The site on this target is a greasy helical surface set among acids. Phe147, Met151, Phe160, Leu161, Phe164 and Val168 offer hydrophobic area, while Glu140, Asp144, Glu148, Asp158 and Glu165 scatter negative charge around it. A binder must bury nonpolar side chains here without leaving those charges poorly matched. The target is the N-terminal domain of the co-chaperone DjlA from Roseobacteraceae, and the binder is an 80-residue minibinder. Structures and outcomes alike are computed, and real binding may differ.

Target sequence: MGSIVQTALTLEDKRAGREHRESLVAFFVKSRQHEAWPEDKASDDPQFVLAIPLLVIAGSNSPGERDVDQLVQLLKISPIFRGYPEDELQSLIHDCVQAKSEMNVEQTCANVSESLSLPLRETALSLAMQVVLIDGSYDEIEHDKLFEIAMALGIESDRFLHMFEVLVILHRTLD

Starting binder sequence: SAEEELRKMALEFIKKSPNALEYMKLIKENRDELIRAFKENGGDEEFEGFESEEELLKAIFYYIQRFKTRVYMTYLIENR

The two are predicted to dock like this:
Amino acid sequence: MGSIVQTALTLEDKRAGREHRESLVAFFVKSRQHEAWPEDKASDDPQFVLAIPLLVIAGSNSPGERDVDQLVQLLKISPIFRGYPEDELQSLIHDCVQAKSEMNVEQTCANVSESLSLPLRETALSLAMQVVLIDGSYDEIEHDKLFEIAMALGIESDRFLHMFEVLVILHRTLD
Amino acid sequence: SAEEELRKMALEFIKKSPNALEYMKLIKENRDELIRAFKENGGDEEFEGFESEEELLKAIFYYIQRFKTRVYMTYLIENR
């Protein structure tokens, strides 16, 4: 009896994860091709939160297994994603990172803004900020990228600063 | 360049105002001077197609905010 219930839950989780992955990949591909996300397919689906940290990872000089692993670890403790199977998260992120390197920040943010409420857009930006802070290679280029993303998501500059300040506190070094 | 001049203005406004509302007030109170300084430093060429003073003020606000956040975030990182 318990085995049957566990099997059913596992199958439902895999199907749900597959549907989210396929939607996110299509969303990301359309954004890179300068295509708006269709209004009749608009979804308030929290997985589109991933599009913003993926912009940061895919735009880096050498995205690799470390970048994917770091984002997966962040997602495992995120209330939105911690119920997802880790192998499905890793596969999804890997597939998105393996897409061509040229990023369309403006279109991606426009599509995210059509699909997500402001609180979820803030969550997405926070994840992207954490990716930058964990990597440790913050500079003027990374700032300008994050600022452009924030403005395109409709996040005010004071809010952007407050979010970053709190995350810097979390990621302080002992030096 | 116009971006470099906006950086100088942003530093002055940051020193005068600790918050966004007062910062916008200072921009609006100095709009004619800011518009003139922006145009004199090649700003029209960098912001093609400005047809109204309001669009120009929005561009100035964007660049000043970007520079303000750049300065503060660099400070946070350097002192973490």

In the starting model, binder helix 3 carries most of the interface. Its Tyr62, Met73, Leu76 and Ile77 cover hydrophobic target residues, Arg70 pairs with target Asp144, and Lys68 pairs with target Asp158. From helix 1, Arg7 pairs with target Glu140. Each design below applies one edit to the incumbent, the best design so far.

The first design makes the edit L76P. Leu76 lies near the end of helix 3 and rests against target Phe164 and Glu165. In the L76P variant, recognition of the target is predicted to be far poorer than in the incumbent, which stays. The model finds no binding arrangement it trusts. Proline fits poorly inside a helix, so the edit probably disturbs the segment that carries the contacts.

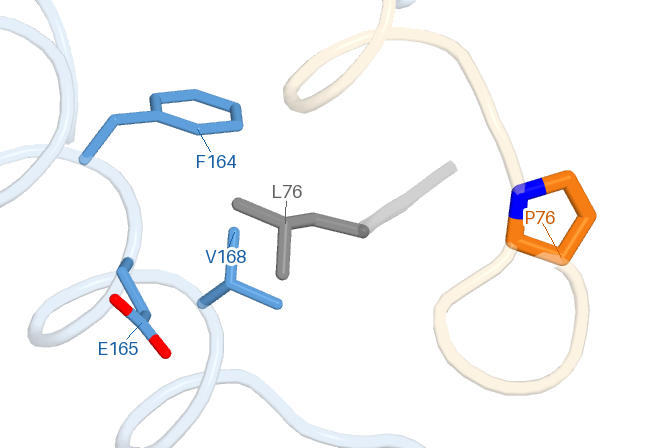
L76P laid onto the earlier design's pose, with the old side chain gray, the new one orange, and target Phe164, Glu165 and Val168 blue. Here and below, any dashes link polar atoms that lie close in one sampled model; the text counts only contacts that most of the models share.

The next design makes the edit I77P, one residue along helix 3. Ile77 covers target Tyr138 and Phe164. Once I77P is made, the interaction with the target is predicted to be severely undermined, and the incumbent is kept. Again no reliable placement emerges. Proline also gives up the bulk of isoleucine, but helix disruption seems the likelier cause.

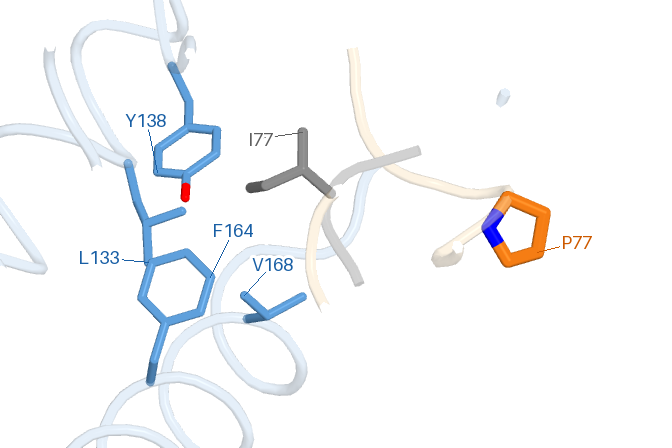
I77P laid onto the earlier design's pose, beside target Leu133, Tyr138, Phe164 and Val168.

The edit M73I follows. Met73, on helix 3, reaches target Tyr138, His143, Phe160, Leu161 and Phe164. Model output for M73I: improved predicted binding to the target. The edit is carried forward. Ile73 keeps Tyr138, Leu161 and Phe164 but gives up His143 and Phe160. Nearby, Tyr72 now meets Glu165, Thr74 hydrogen-bonds to Tyr138, and Ile77 trades Phe164 for Val168, while Thr69 loses its packing on His143 and Phe147. Isoleucine is less flexible than methionine, so holding it in place may cost less.

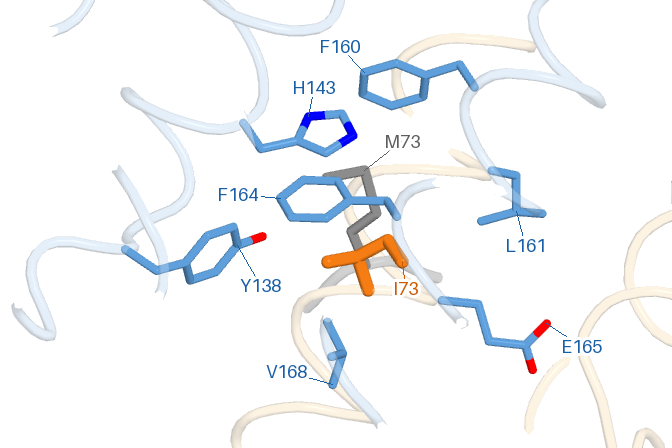
M73I beside target Tyr138, His143, Phe160, Leu161, Phe164, Glu165 and Val168.

Y63F removes a hydroxyl from helix 3. Tyr63 has no lasting contact with the target. In the Y63F variant, recognition of the target is predicted to be about equal to that of the incumbent, which remains. Phe63 makes no lasting contact either, although the modelled pose shifts. The contacts do not explain that shift.

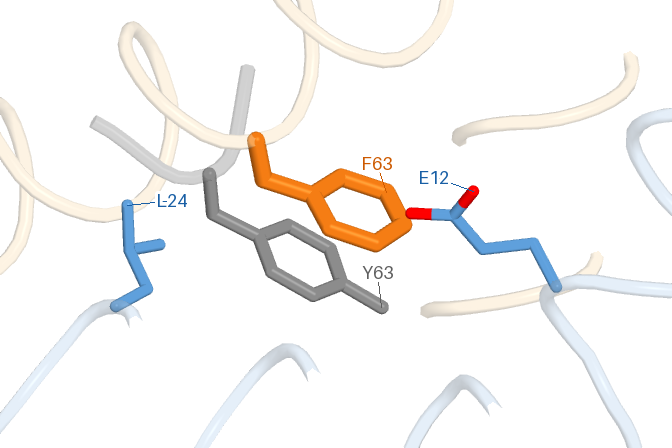
Y63F, with the old binder laid onto the new pose, near target Glu12 and Leu24.

A20L enlarges a small residue on helix 2. Ala20 has no stable contact with the target in the incumbent. Once A20L is made, the interaction with the target is predicted to be preserved, with no real gain, so the incumbent stands. Leu20 finds no stable partner, which suggests that its extra bulk has nothing to bury against in this pose.

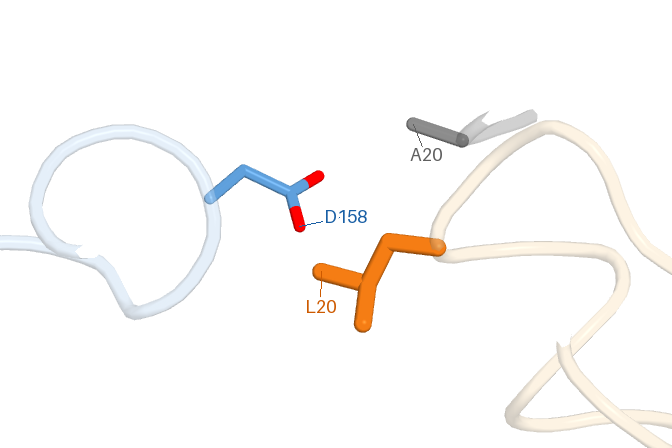
A20L, with the old binder laid onto the new pose, near target Asp158.

I77P is made again, this time with Ile73 in place. Ile77 now covers target Tyr138 and Val168. Model output for I77P: heavily impaired predicted binding to the target. The incumbent is unchanged. As before, the model cannot settle on a pose, so the new neighbor at position 73 does not rescue proline, consistent with a problem in the helix itself.

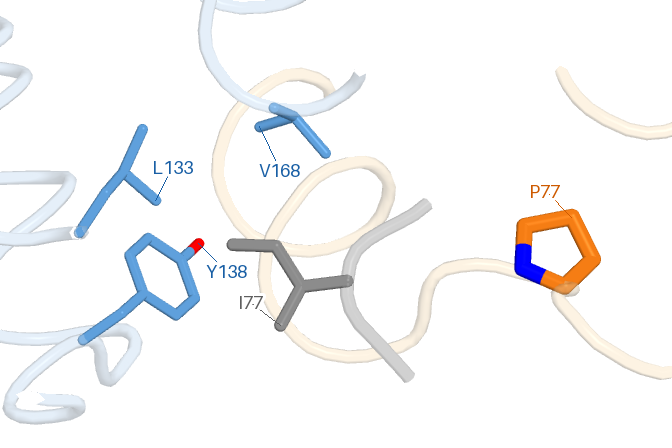
I77P laid onto the earlier design's pose, beside target Leu133, Tyr138 and Val168.

R66Y exchanges a positive side chain on helix 3 for an aromatic one. Arg66 lies against target Asp144 and Phe147. In the R66Y variant, recognition of the target is predicted to be far poorer than in the incumbent, which is retained. No dependable pose remains to show new contacts. Tyrosine could still meet Phe147, but it lacks the positive charge that suits Asp144, and this may be what is missed.

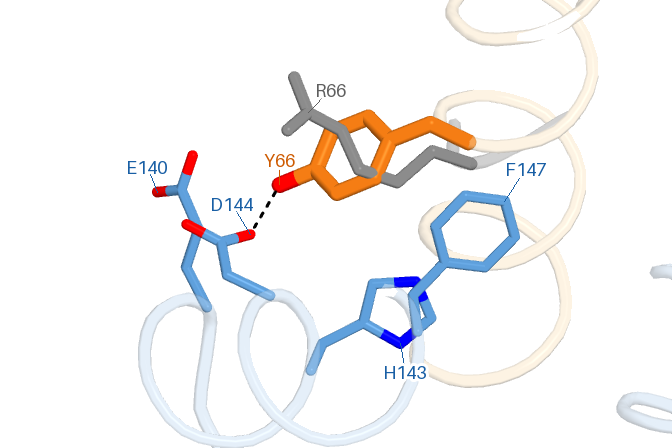
R66Y near target Glu140, His143, Asp144 and Phe147.

Y62D puts an acid at the start of the helix 3 contact surface. Tyr62 covers target Phe147 and Met151. Once Y62D is made, the interaction with the target is predicted to be badly undermined, and the edit is dropped. The model gives no credible arrangement. A small, charged aspartate is a poor partner for two hydrophobic side chains, which likely accounts for the loss.

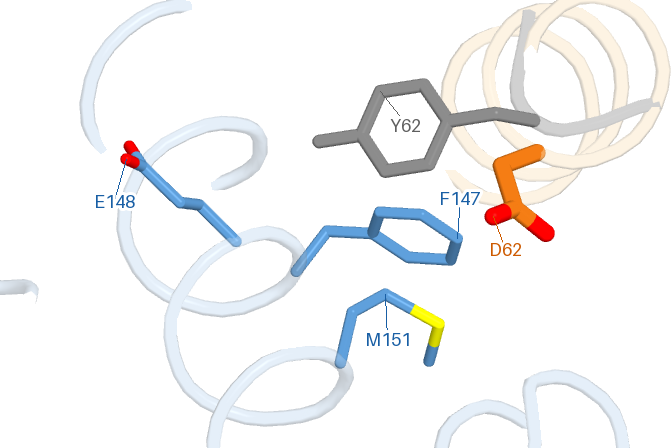
Y62D near target Phe147, Glu148 and Met151.

R80H changes the last residue of the binder, in a loop. Arg80 rests on target Arg172. Model output for R80H: essentially unaltered predicted binding to the target. The incumbent holds. His80 still touches Arg172 and adds Thr173. At this edge of the interface, either side chain seems to serve.

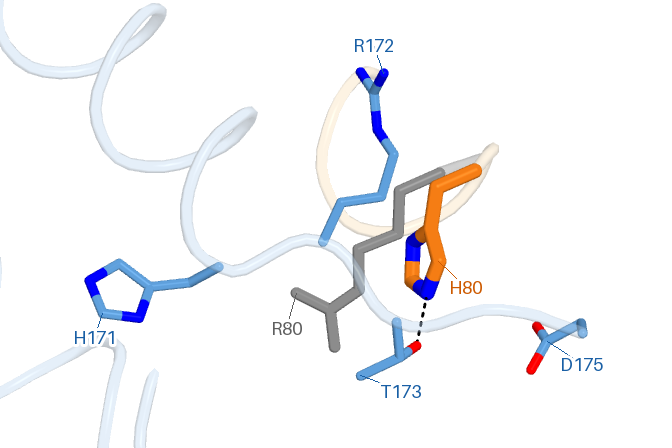
R80H near target His171, Arg172, Thr173 and Asp175.

K68Y replaces a charged helix 3 residue with an aromatic one. Lys68 pairs with target Asp158 in the starting model but has no lasting contact in the incumbent. In the K68Y variant, recognition of the target is predicted to be much improved over the incumbent, so the edit is carried forward alongside M73I. Tyr68 itself makes no lasting target contact. The gains are on helix 2, where Leu21 meets Asp158, Tyr23 meets Leu161 and Met24 meets Ser157. Gln65 loses its packing on Ser157, and Thr74 its hydrogen bond to Tyr138. The benefit may come through this added helix 2 surface, but the contacts do not show how Tyr68 brings it about.

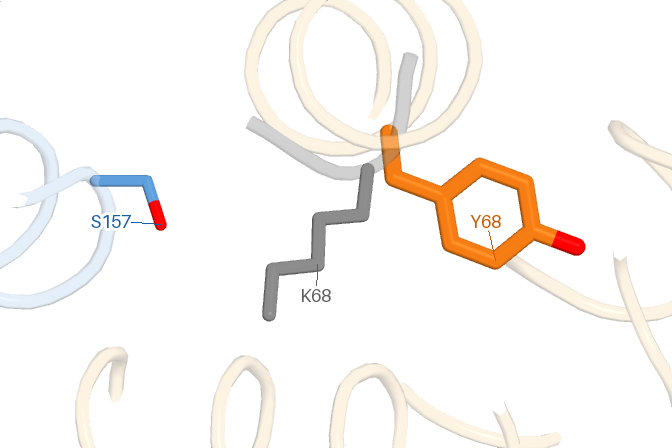
K68Y near target Ser157.

N19W places a large aromatic in the loop before helix 2. Asn19 only grazes target Glu165. Once N19W is made, the interaction with the target is predicted to be preserved at about the incumbent's level, and the incumbent stays. Trp19 also does no more than graze Glu165, so its added size probably buries little.

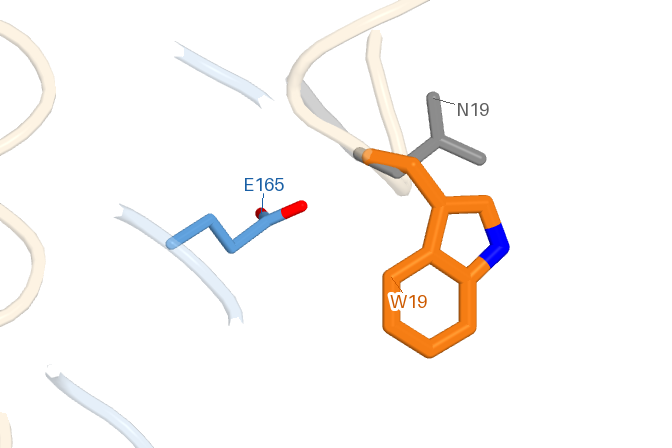
N19W near target Glu165.

T69S trims a methyl group from the middle of helix 3. Thr69 hydrogen-bonds to target His143 and packs on Phe160 and Leu161. Model output for T69S: nearly unaltered predicted binding to the target. The incumbent is kept. Ser69 retains the hydrogen bond but packs on Phe147 instead. Ile73 gains His143, while Gln65 loses Phe147 and the backbone of Arg66 loses its hydrogen bond to His143. The hydroxyl common to both residues may be what matters most.

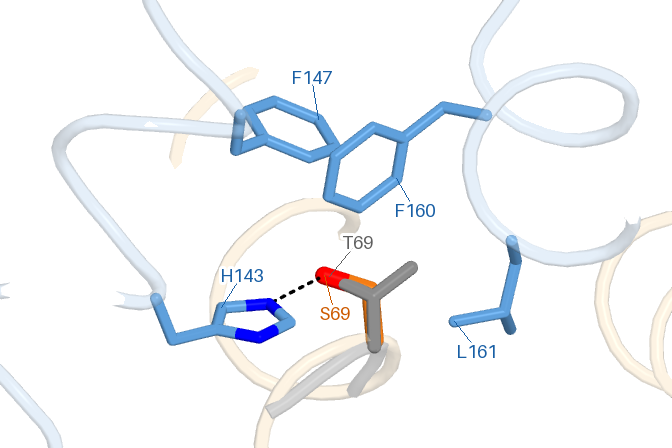
T69S near target His143, Phe147, Phe160 and Leu161.

M24R introduces a positive charge on helix 2. Met24 packs on target Ser157, Asp158 and Leu161. In the M24R variant, recognition of the target is predicted to be far poorer than in the incumbent, which remains. Arg24 hydrogen-bonds to Ser157 and stays near Asp158, but loses Leu161. Leu21 also drops Asp158, Lys28 its hydrogen bond to Ser157, and Gln65 its packing on Phe147. The nearby acid evidently does not make up for the lost hydrophobic contact.

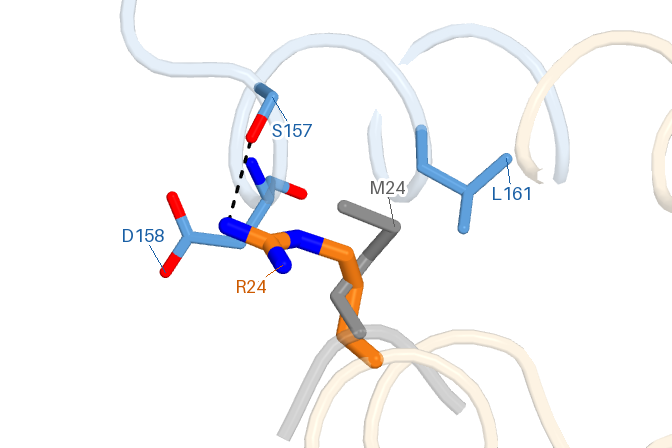
M24R near target Ser157, Asp158 and Leu161.

L76E returns to position 76 with an acid. Leu76 now packs on target Glu165 and Val168. Once L76E is made, the interaction with the target is predicted to be preserved, roughly matching the incumbent, which stands. This is surprising, because Glu76 sits close to the like-charged Glu165. Arg66 and Arg80 each lose a hydrogen bond, while Thr69 gains Phe147 and Ile73 gains His143. Those gains may offset the repulsion.

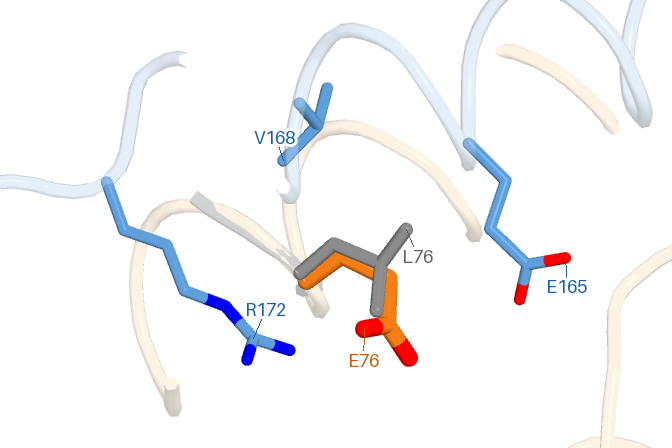
L76E near target Glu165, Val168 and Arg172.

Q65V swaps a polar helix 3 residue for a hydrophobic one. Gln65 packs on target Phe147 and hydrogen-bonds to Ser157. Model output for Q65V: largely unaltered predicted binding to the target. The incumbent is retained. Val65 keeps Phe147 but cannot hydrogen-bond through its side chain. Lys28 also loses Ser157, Thr69 loses Phe160, and Ile73 loses Val168, while Arg80 gains Val168. Packing on Phe147 may be the more useful part of this position's role.

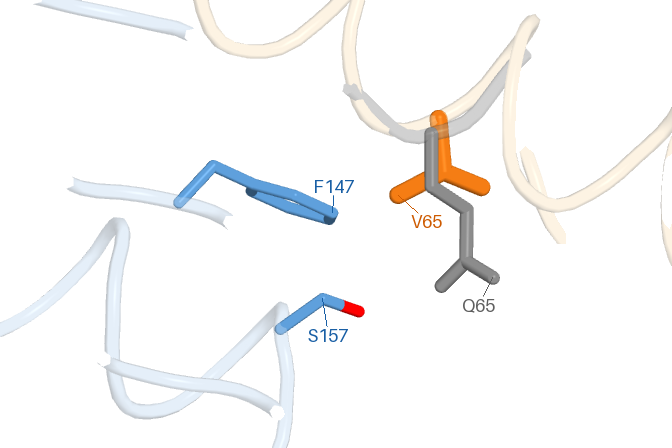
Q65V near target Phe147 and Ser157.

The best design overall is the starting binder with M73I and K68Y, predicted to bind far better than the start.

Final binder sequence: SAEEELRKMALEFIKKSPNALEYMKLIKENRDELIRAFKENGGDEEFEGFESEEELLKAIFYYIQRFYTRVYITYLIENR

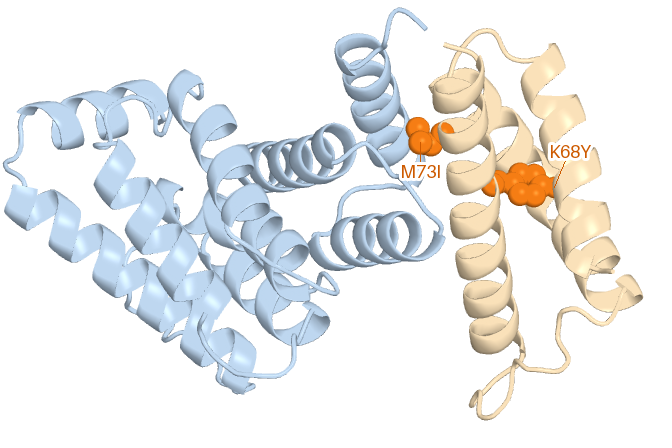
The whole final complex, with the target pale blue, the binder pale orange, and the side chains changed by M73I and K68Y as orange spheres.

The predictions favor a binder that lays two helices on this target. On helix 3, position 62 wants an aromatic such as tyrosine over Phe147 and Met151, not an acid. Position 66 favors arginine beside Asp144 over tyrosine. Position 73 suits a hydrophobic residue, with isoleucine preferred to methionine, and isoleucine at 77 covers Tyr138 and Val168. Proline is best avoided at 76 and 77, though 76 accepts leucine or glutamate. Position 69 works with threonine or serine, and 65 with glutamine or valine. On helix 2, position 24 needs a hydrophobic side chain such as methionine, even with Asp158 close by. Tyrosine at 68 is strongly favored over lysine, for reasons that remain unclear. Edits at 19, 63 and 80 change little. So does A20L, but it was tried before K68Y, and Ala20 packs on Leu161 and Glu165 in the final model, so that tolerance may no longer hold.